Mutating a minibinder against an actinomycete alpha/beta hydrolase

The starting design was an 80-residue minibinder that lay against an alpha/beta hydrolase from Actinomycetes, using one helix and one strand. All structures and binding effects described here were predicted by computation, and none was measured.

Target sequence: MKLDDTAPAVLALHTAAPTADWPAPSIDEVTLRKVTFAEDTDLASRVTVAARAIDEFGSPMHVLASGDDGAVAIRLAVTHPELVKSLVLADATSHTALGDVTADLTAVTVPALVVCAAPELNSDLTASQELAGQISNGVFVVMDRVERPAHRARPDSFNAWSDSFISIVEGLRGLA

Starting design: SSEEAAEEVLKYLEDLLEKSEEKYKLKIRLSIQMVKRAMSFPSFRLIPSMIVGNLKVPITIEKDEEGKVTAEIEEEILKN

Folding the sequences together gives this model.
């Protein structure tokens, strides 16, 4: 029995920094590609690099991003909707150091999962919840009593949410 | 009970799916599947849907650390 050739393809975006590593997903469940940005590259350049990576892969991908790199994922989905299957955003907001993508949110047509860590009961989730709510096919999940960023603090829980969401999106695309 | 809260949300969403225009059905199907899948998590707080056509439907469904599931659907929005 050969490997499942229908495994979802995921592009993970991150900025080069000592603490920016993504937790590894299960090898048998997804095909993972990573794009690393230098800290001094701007939003448009990051989008170009990400789009090229998907083009070189040869088929549309789910895009995974955390924090400010969520703006890259959002802009990519708006400017290259044919390349993006869905967005999975960890602790993302639309107003970032890379720029403000608030005006893009209503143009995102692909499904989006926004996962936000809430370290305390009074954690301010407003910006991330608004981001998810302005995306037509957005879903907001809160991981209570988890330090930010969620994907590093509780990687098994974050991966369970992202894998579940990606599996659901793949199933829904199969119906179309 | 916990099963009843999830069933209430799913029944609401399935009814909404039948009534809604095709352009909203992806959002509703996604929400249904996310609610079903969330039930396998030990705890969660999920907000699956906001606006469908002329309806604003904030749905919150939660499972606390003890496994108790509760849900809220805004009735004022449901009348639109």
């Amino acid at each position: 029995m050969k490997l499942d050739d229908t495994a979802p393809a995921v592009l993970a975006l991150h900025t080069a920094a000592p603490t920016a590593d993504w937790p590894a997903p299960s090898i048998d469940e997804v095909t993972l590609r990573k794009v690393t940005f230098a800290e001094d590259t701007d939003l448009a350049s990051r989008v170009t690099v990400a789009a090229r990576a998907i083009d070189e892969f040869g088929s549309p991908m789910h895009v995974l991003a955390s924090g400010d790199d969520g703006a890259v994922a959002i802009r990519l989905a708006v400017t290259h909707p044919e390349l993006v299957k869905s967005l999975v955003l960890a602790d993302a907001t639309s107003h970032t150091a890379l720029g403000d993508v608030t005006a893009d949110l209503t143009a995102v047509t692909v499904p989006a999962l926004v996962v936000c860590a809430a370290p305390e009961l009074n954690s301010d989730l407003t910006a991330s919840q608004e981001l998810a709510g302005q995306i037509s096919n957005g879903v907001f999940v809160v991981m209570d009593r988890v330090e930010r960023p969620a994907h590093r603090a509780r990687p098994d829980s974050f991966n369970a949410w992202s894998d579940s969401f990606i599996s659901i999106v793949e199933g829904l695309r199969g119906l179309a | 009970s916990s099963e009843e809260a999830a069933e209430e949300v799913l029944k609401y969403l399935e009814d909404l799916l039948e009534k809604s225009e095709e352009k909203y059905k992806l959002k509703i199907r996604l929400s249904i599947q996310m609610v079903k899948r969330a039930m396998s998590f030990p705890s969660f707080r999920l907000i699956p849907s906001m606006i469908v056509g002329n309806l604003k439907v904030p749905i919150t469904i939660e499972k606390d650390e003890e496994g108790k599931v509760t849900a809220e659907i805004e009735e004022e929005i449901l009348k639109n």

On the binder's second helix, Leu26, Arg29, Leu30, Gln33 and Met34 covered a hydrophobic patch formed by target Val139, Phe165, Ile168 and Leu172. Binder Met34, Ala38, Phe41 and Phe44 gathered around target Trp161. The binder's first strand paired with a target strand through backbone hydrogen bonds, from Arg45 to target Val142 and from Ile47 to target Phe140. Salt bridges joined binder Arg45 to target Asp144 and binder Glu65 to target Arg145. Each round mutated the baseline, meaning the best binder so far.

Round 1. Phe41Met, Leu46Ile and Glu65Leu greatly reduced predicted binding. Met41 kept the loop's contacts with target Ala160 and Trp161, and Ile46 reached Trp161 where leucine had only grazed the target strand. Leu65 could not form the salt bridge to target Arg145. That loss was a plausible cause, though its effect could not be separated from those of the other mutations.

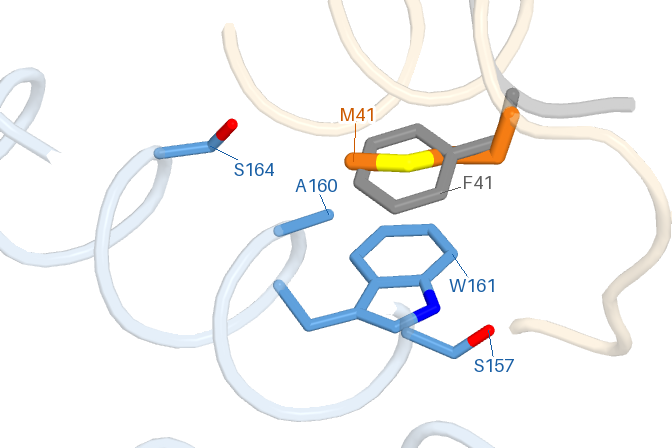
Phe41Met beside target Ala160 and Trp161, with the old side chain in gray, the new one in orange and target residues in blue. Throughout, dashed lines are the polar contacts of just the one model drawn; some don't hold up in repeat predictions, and the text doesn't count them.

Round 2. With Leu30Trp, Phe44Ala and Met50Asn, predicted binding fell sharply, and the binder could not be placed reliably. Tryptophan may have been too large for the space Leu30 filled by target Val139 and Phe165, while alanine removed a ring that had rested on target Trp161. Binder Met50 had made no consistent contact.

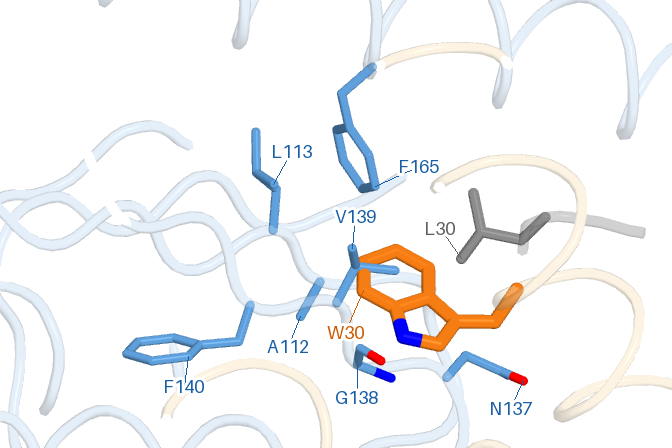
Leu30Trp, overlaid on the baseline pose, near target Asn137, Val139 and Phe165.

Round 3. Lys27Thr, Ser49Phe and Glu65Asp improved predicted binding. Ser49 had made no lasting contact from the first strand, whereas Phe49 lay against target Gln129, Ala132, Gly133, Gly138 and Phe140 and extended the backbone pairing to Gly138. Thr27 added hydrogen bonds to target Asn137 and the Ser136 backbone, and Asp65 kept the salt bridge. Binder Lys56 also gained a hydrogen bond to the backbone of target Gly133. All three mutations entered the baseline.

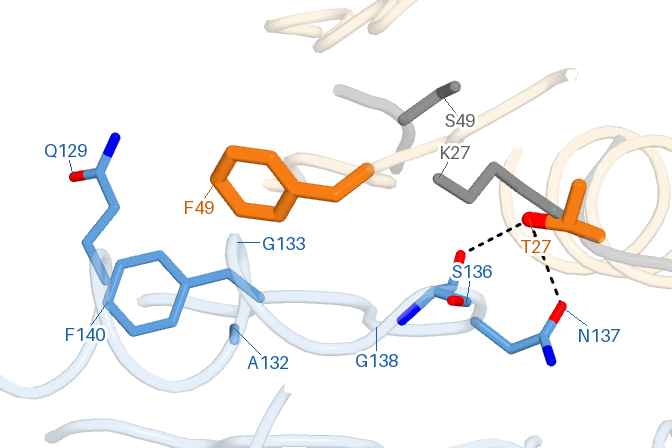
Ser49Phe and Lys27Thr with target Gln129, Gly133, Ser136, Asn137, Gly138 and Phe140.

Round 4. Phe49Gln and Lys56Ser left predicted binding essentially unchanged, and the baseline stood. Gln49 retained the backbone bond to target Gly138 and the packing on Ala132 and Gly133, and it hydrogen-bonded to the Gln129 backbone. Ser56 lost the bond to target Gly133. Neither the ring nor the lysine seemed indispensable, although the new polar contact may have compensated for them.

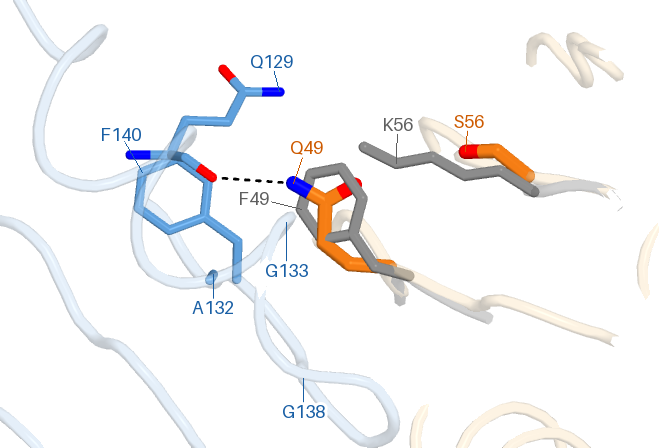
Phe49Gln and Lys56Ser near target Gln129, Ala132, Gly133 and Gly138.

Round 5. Predicted binding was much reduced by Thr27Ser and Leu46His. Ser27 kept threonine's side-chain hydrogen bonds, and His46 touched target Phe140. Nearby, however, binder Phe49 lost its pairing with target Gly138, and binder Lys56 let go of Gly133. A polar ring at position 46 may have unsettled the strand.

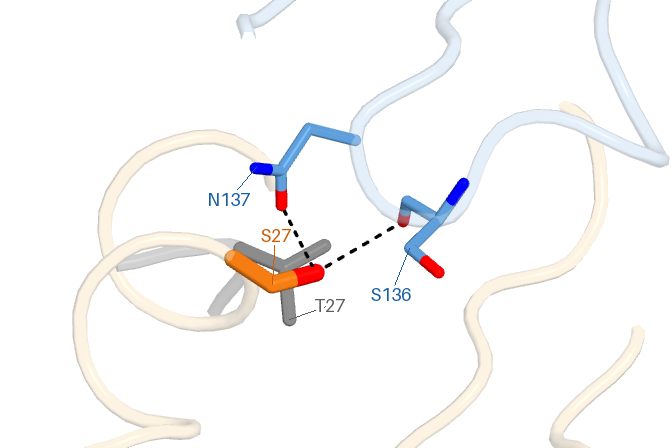
Thr27Ser beside target Ser136 and Asn137.

Round 6. Phe44Trp with Lys56Asn strongly reduced predicted binding. Trp44 still met target Trp161, while Asn56 no longer reached target Gly133. Because losing that hydrogen bond had been tolerated in round 4, the bulkier ring at position 44 was the likelier cause.

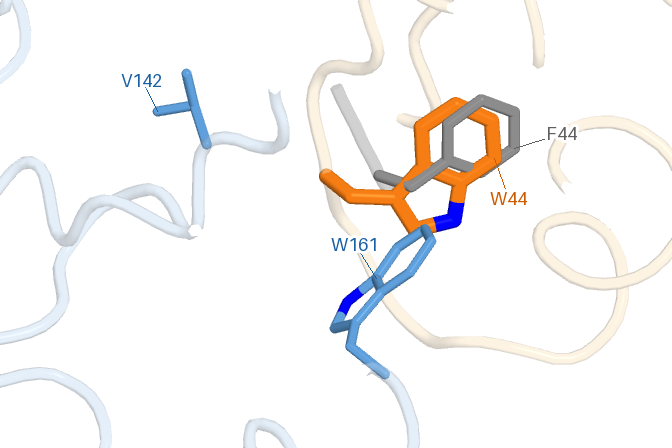
Phe44Trp beside target Val142 and Trp161.

Round 7. After Gln33Leu, Ile47Thr and Phe49Asn, predicted binding was about the same, and none was kept. Leu33 touched target Leu172 as well as Ile168. Thr47, branched near the backbone like isoleucine, preserved both pairing and packing with target Phe140. Asn49 gave up most of the ring's packing but added a side-chain hydrogen bond to the backbone of target Gly138, so gains and losses may have balanced.

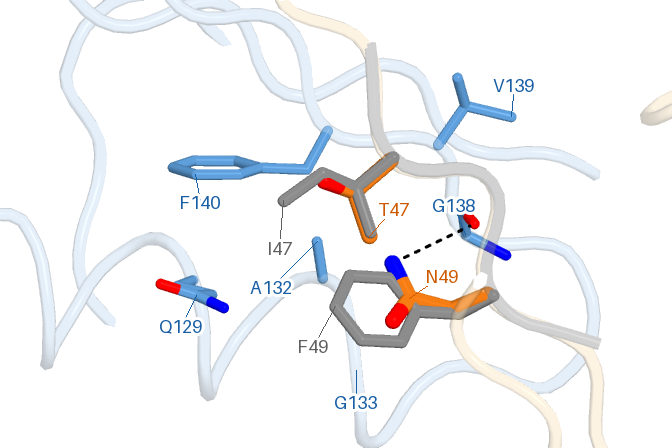
Phe49Asn and Ile47Thr with target Gly133, Gly138 and Phe140.

Round 8. Combining Gln33Leu with Phe44Trp greatly reduced predicted binding. Leu33 again spanned target Ile168 and Leu172, and Trp44 stayed on target Trp161, so the contacts offered no explanation. Trp44 was the mutation shared with round 6, which suggested that its larger ring fitted this site poorly.

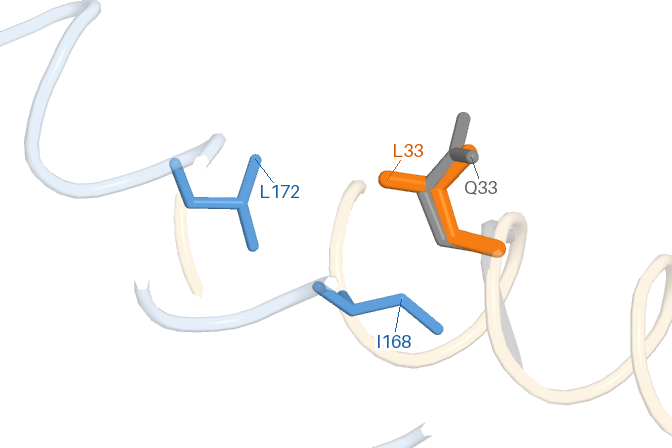
Gln33Leu beside target Ile168 and Leu172.

Round 9. Leu26Tyr, Phe44Leu and Ile47Phe produced a large reduction in predicted binding. Tyr26 reached beyond target Leu172 to Pro111 and Asn137, but its binder neighbor Thr27 lost the bond to target Ser136 and its backbone bond to Asn137. Leu44 and Phe47 kept their predecessors' partners. Tyrosine may have displaced its neighbor, or the reshaped strand side chains may have fitted less well.

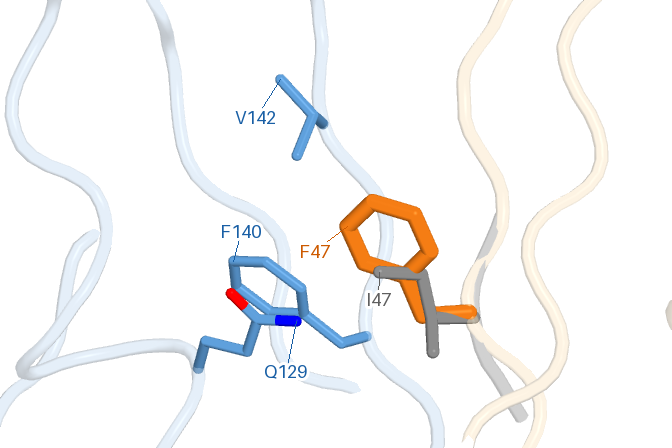
Ile47Phe among target Gln129, Phe140 and Val142.

Round 10. Predicted binding dropped steeply with Thr27Val and Leu46Val. Valine resembles threonine in shape but lacks its hydroxyl, and the side-chain hydrogen bonds to target Ser136 and Asn137 disappeared. Binder Leu30 also lost contact with Asn137. Val46 sat closer to target Val141 and Trp161 than leucine had, but its own effect was not isolated.

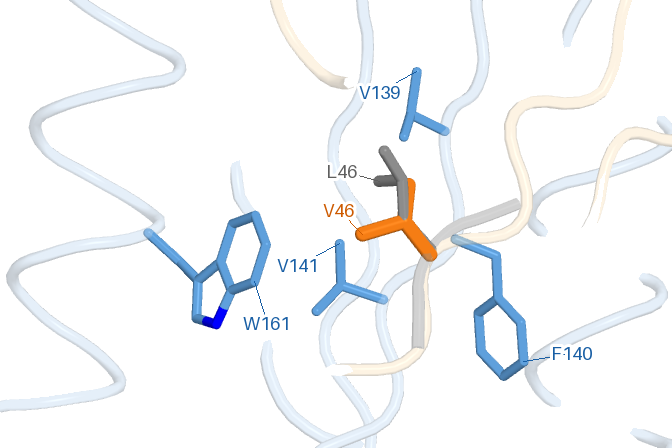
Leu46Val near target Val139, Val141 and Trp161.

Round 11. Arg45Gln and Ile47Ala severely reduced predicted binding, leaving no dependable model of the complex. Glutamine removed the charge that had paired with target Asp144, and alanine removed most of the side chain that had covered target Phe140. The binder strand probably needed side-chain support as well as backbone pairing.

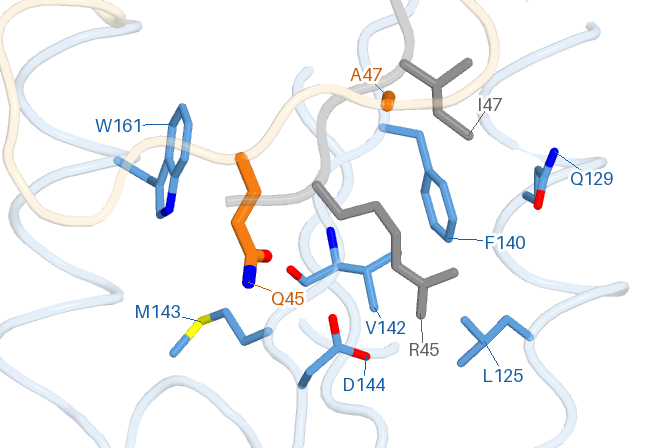
Arg45Gln and Ile47Ala, overlaid on the baseline pose, near target Phe140, Val142 and Asp144.

Round 12. Leu26Ile and Arg45Trp reduced predicted binding by a wide margin. Trp45 kept the backbone bond and packing with target Val142 but lost the salt bridge to Asp144. Ile26 only brushed target Leu172, and binder Thr27 lost its bond to target Ser136. Taken with round 11, this pointed to a need for positive charge at position 45, though it was never mutated alone.

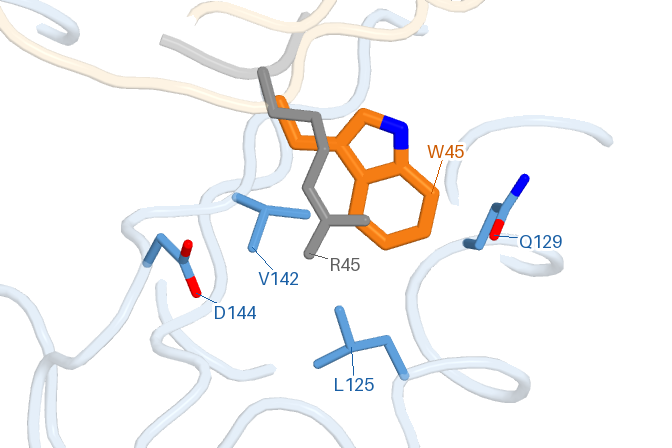
Arg45Trp with target Leu125, Val142 and Asp144.

Round 13. With Thr27Lys, Ile47Met and Phe49Ala, predicted binding was reduced. Lys27 bonded to target Ser136 but not Asn137, and Met47 stayed on target Phe140. Ala49 maintained the strand pairing, but its packing shrank to target Gly133, which also lost its bond from binder Lys56. Unlike glutamine or asparagine, alanine had no polar group that might make up for the missing ring.

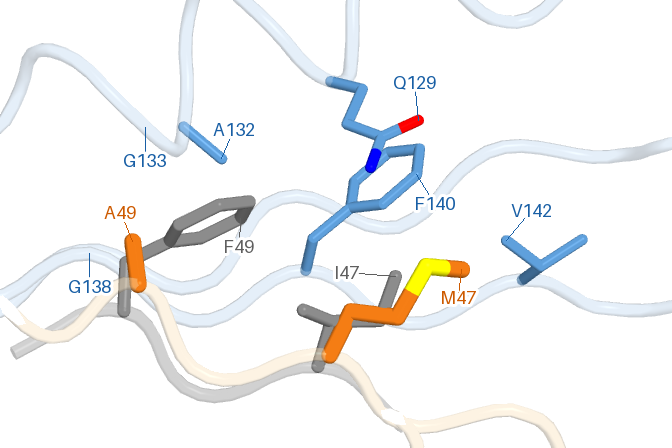
Phe49Ala and Ile47Met near target Gln129, Gly133, Gly138 and Phe140.

Round 14. Leu30Phe and Ile47Val reduced predicted binding. Phe30 added target Pro111 and Ile168 to leucine's contacts, while binder Arg29 came away from target Leu172. Val47 remained paired with target Phe140. The wider contact did not explain the result, though crowding at position 30 or thinner packing at 47 could have contributed.

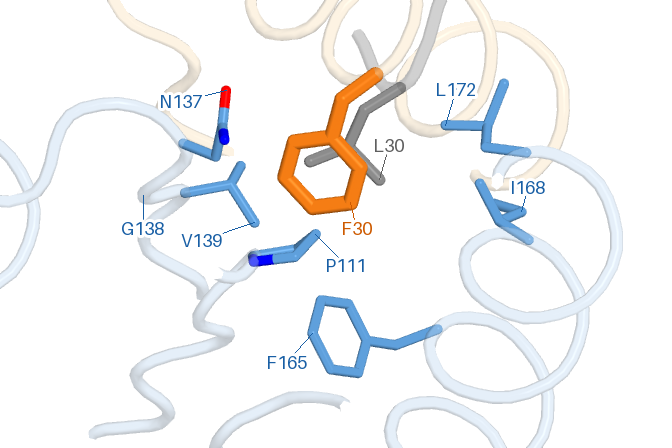
Leu30Phe among target Pro111, Val139, Phe165, Ile168 and Leu172.

Round 15. Arg37Lys, Ala38Ile and Phe41Gly left predicted binding greatly reduced, and no trustworthy bound arrangement emerged. In the baseline, Arg37 had hydrogen-bonded to target Ser164, and Ala38 and Phe41 had rested on target Trp161. Isoleucine may have crowded that tryptophan, while glycine removed a ring and probably loosened the loop.

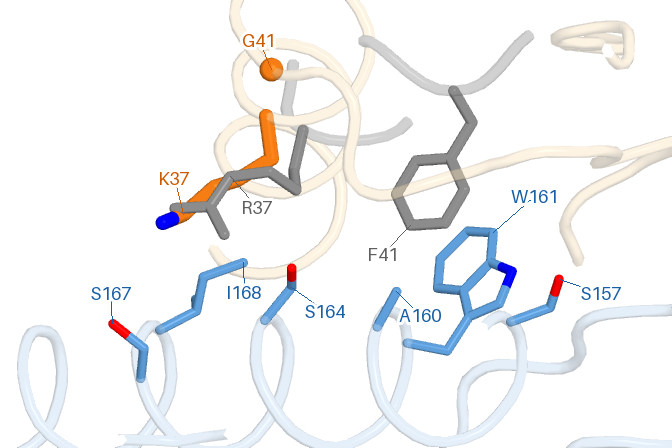
Arg37Lys and Phe41Gly, overlaid on the baseline pose, near target Ala160, Trp161 and Ser164.

Round 16. Predicted binding improved with Leu26Asn and Glu74Lys. Asn26 stayed against target Leu172 and added a hydrogen bond to its backbone, which leucine's side chain could not make. Binder Thr27 exchanged its hydrogen bonds for packing on target Asn137, so those bonds were evidently dispensable here. Binder Leu30 reached target Ile168, and binder Ile51 extended the backbone pairing to target Ser136. Position 74, on the third strand, had no stable contact before or after, making Asn26 the likelier contributor. Both mutations were carried forward.

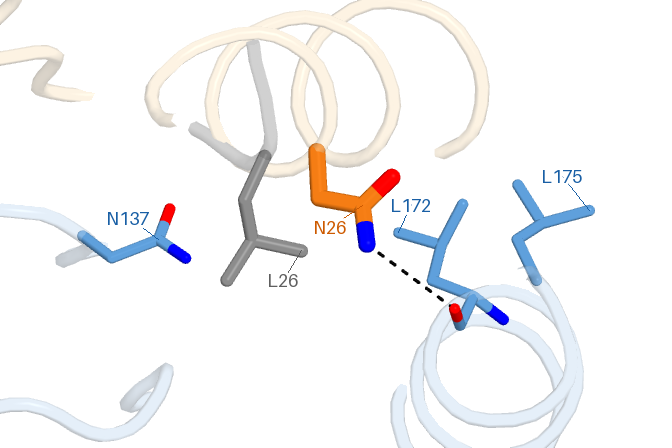
Leu26Asn beside target Asn137, Leu172 and Leu175.

Round 17. Pro48Leu and Pro58Lys improved predicted binding and joined the baseline. Pro48 had only skimmed target Gly138 and Val139, whereas Leu48 packed against Val139. Binder Met34 gained contact with that valine as binder Leu30 lost it, and binder Ile47 reached target Gln129. Lys58, on the second strand, hardly touched Gln129. Proline lacks a backbone amide hydrogen and suits strands poorly, so either replacement may also have made the binder's sheet more regular.

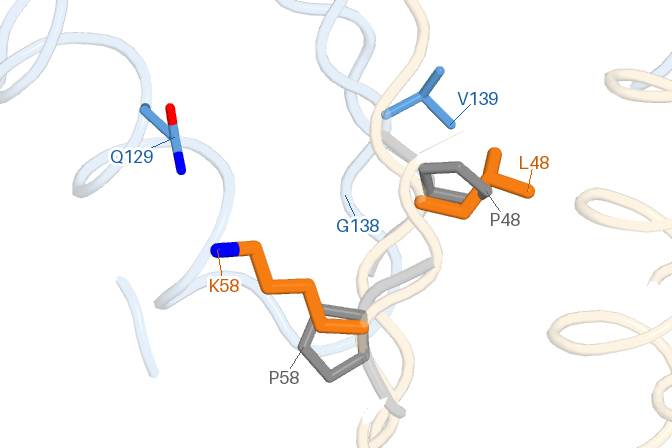
Pro48Leu and Pro58Lys with target Gln129, Gly138 and Val139.

Round 18. Phe41Thr and Ile47Thr left predicted binding effectively unchanged and were not adopted. Thr41 lost the ring's contacts with target Ala160 and Trp161. Thr47 held on to target Phe140 but not Gln129. Phe41 thus appeared less important than its contacts implied, and threonine again seemed tolerable at position 47.

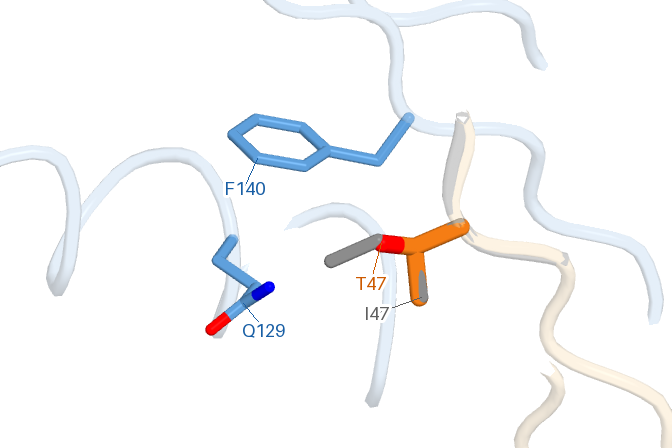
Ile47Thr beside target Gln129 and Phe140.

The best design was the baseline from round 17, carrying Leu26Asn, Lys27Thr, Pro48Leu, Ser49Phe, Pro58Lys, Glu65Asp and Glu74Lys. Its predicted binding was greatly improved over the start, and its interface was modelled with confidence.

Final design: SSEEAAEEVLKYLEDLLEKSEEKYKNTIRLSIQMVKRAMSFPSFRLILFMIVGNLKVKITIEKDDEGKVTAEIKEEILKN

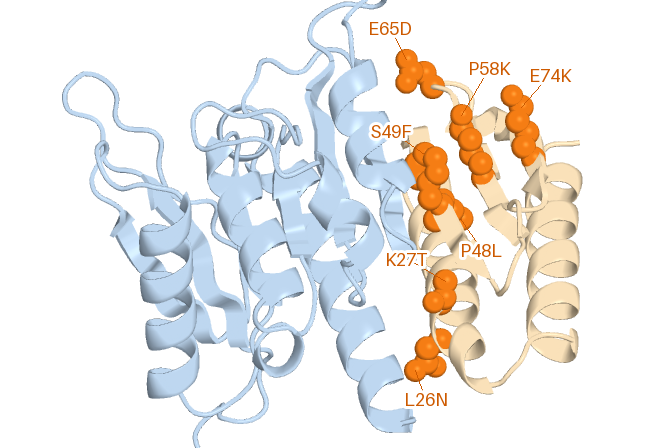
The final complex, with the target in pale blue, the binder in pale orange and side chains that differ from the start as orange spheres.

Against this target, the predictions favored a binder strand paired along target Ser136 to Val142 through binder positions 45, 47, 49 and 51. The preferred side chains were arginine at 45 facing target Asp144, isoleucine or threonine at 47 on target Phe140, and leucine at 48 on target Val139. Position 49 accepted phenylalanine or an amide able to bond to the target backbone. On the binder helix, the predictions favored Leu30 and Met34 over the hydrophobic patch, with Asn26, Thr27 and Arg37 at its edges. The best design also kept binder Ala38 and Phe44 against target Trp161 and an acidic residue at 65 facing target Arg145.

The predictions disfavored variants with an aromatic ring at binder position 30, a replacement for Phe44 or Leu46, or no charge at 45 or 65. Since every round combined mutations, these preferences for single positions remained inferences.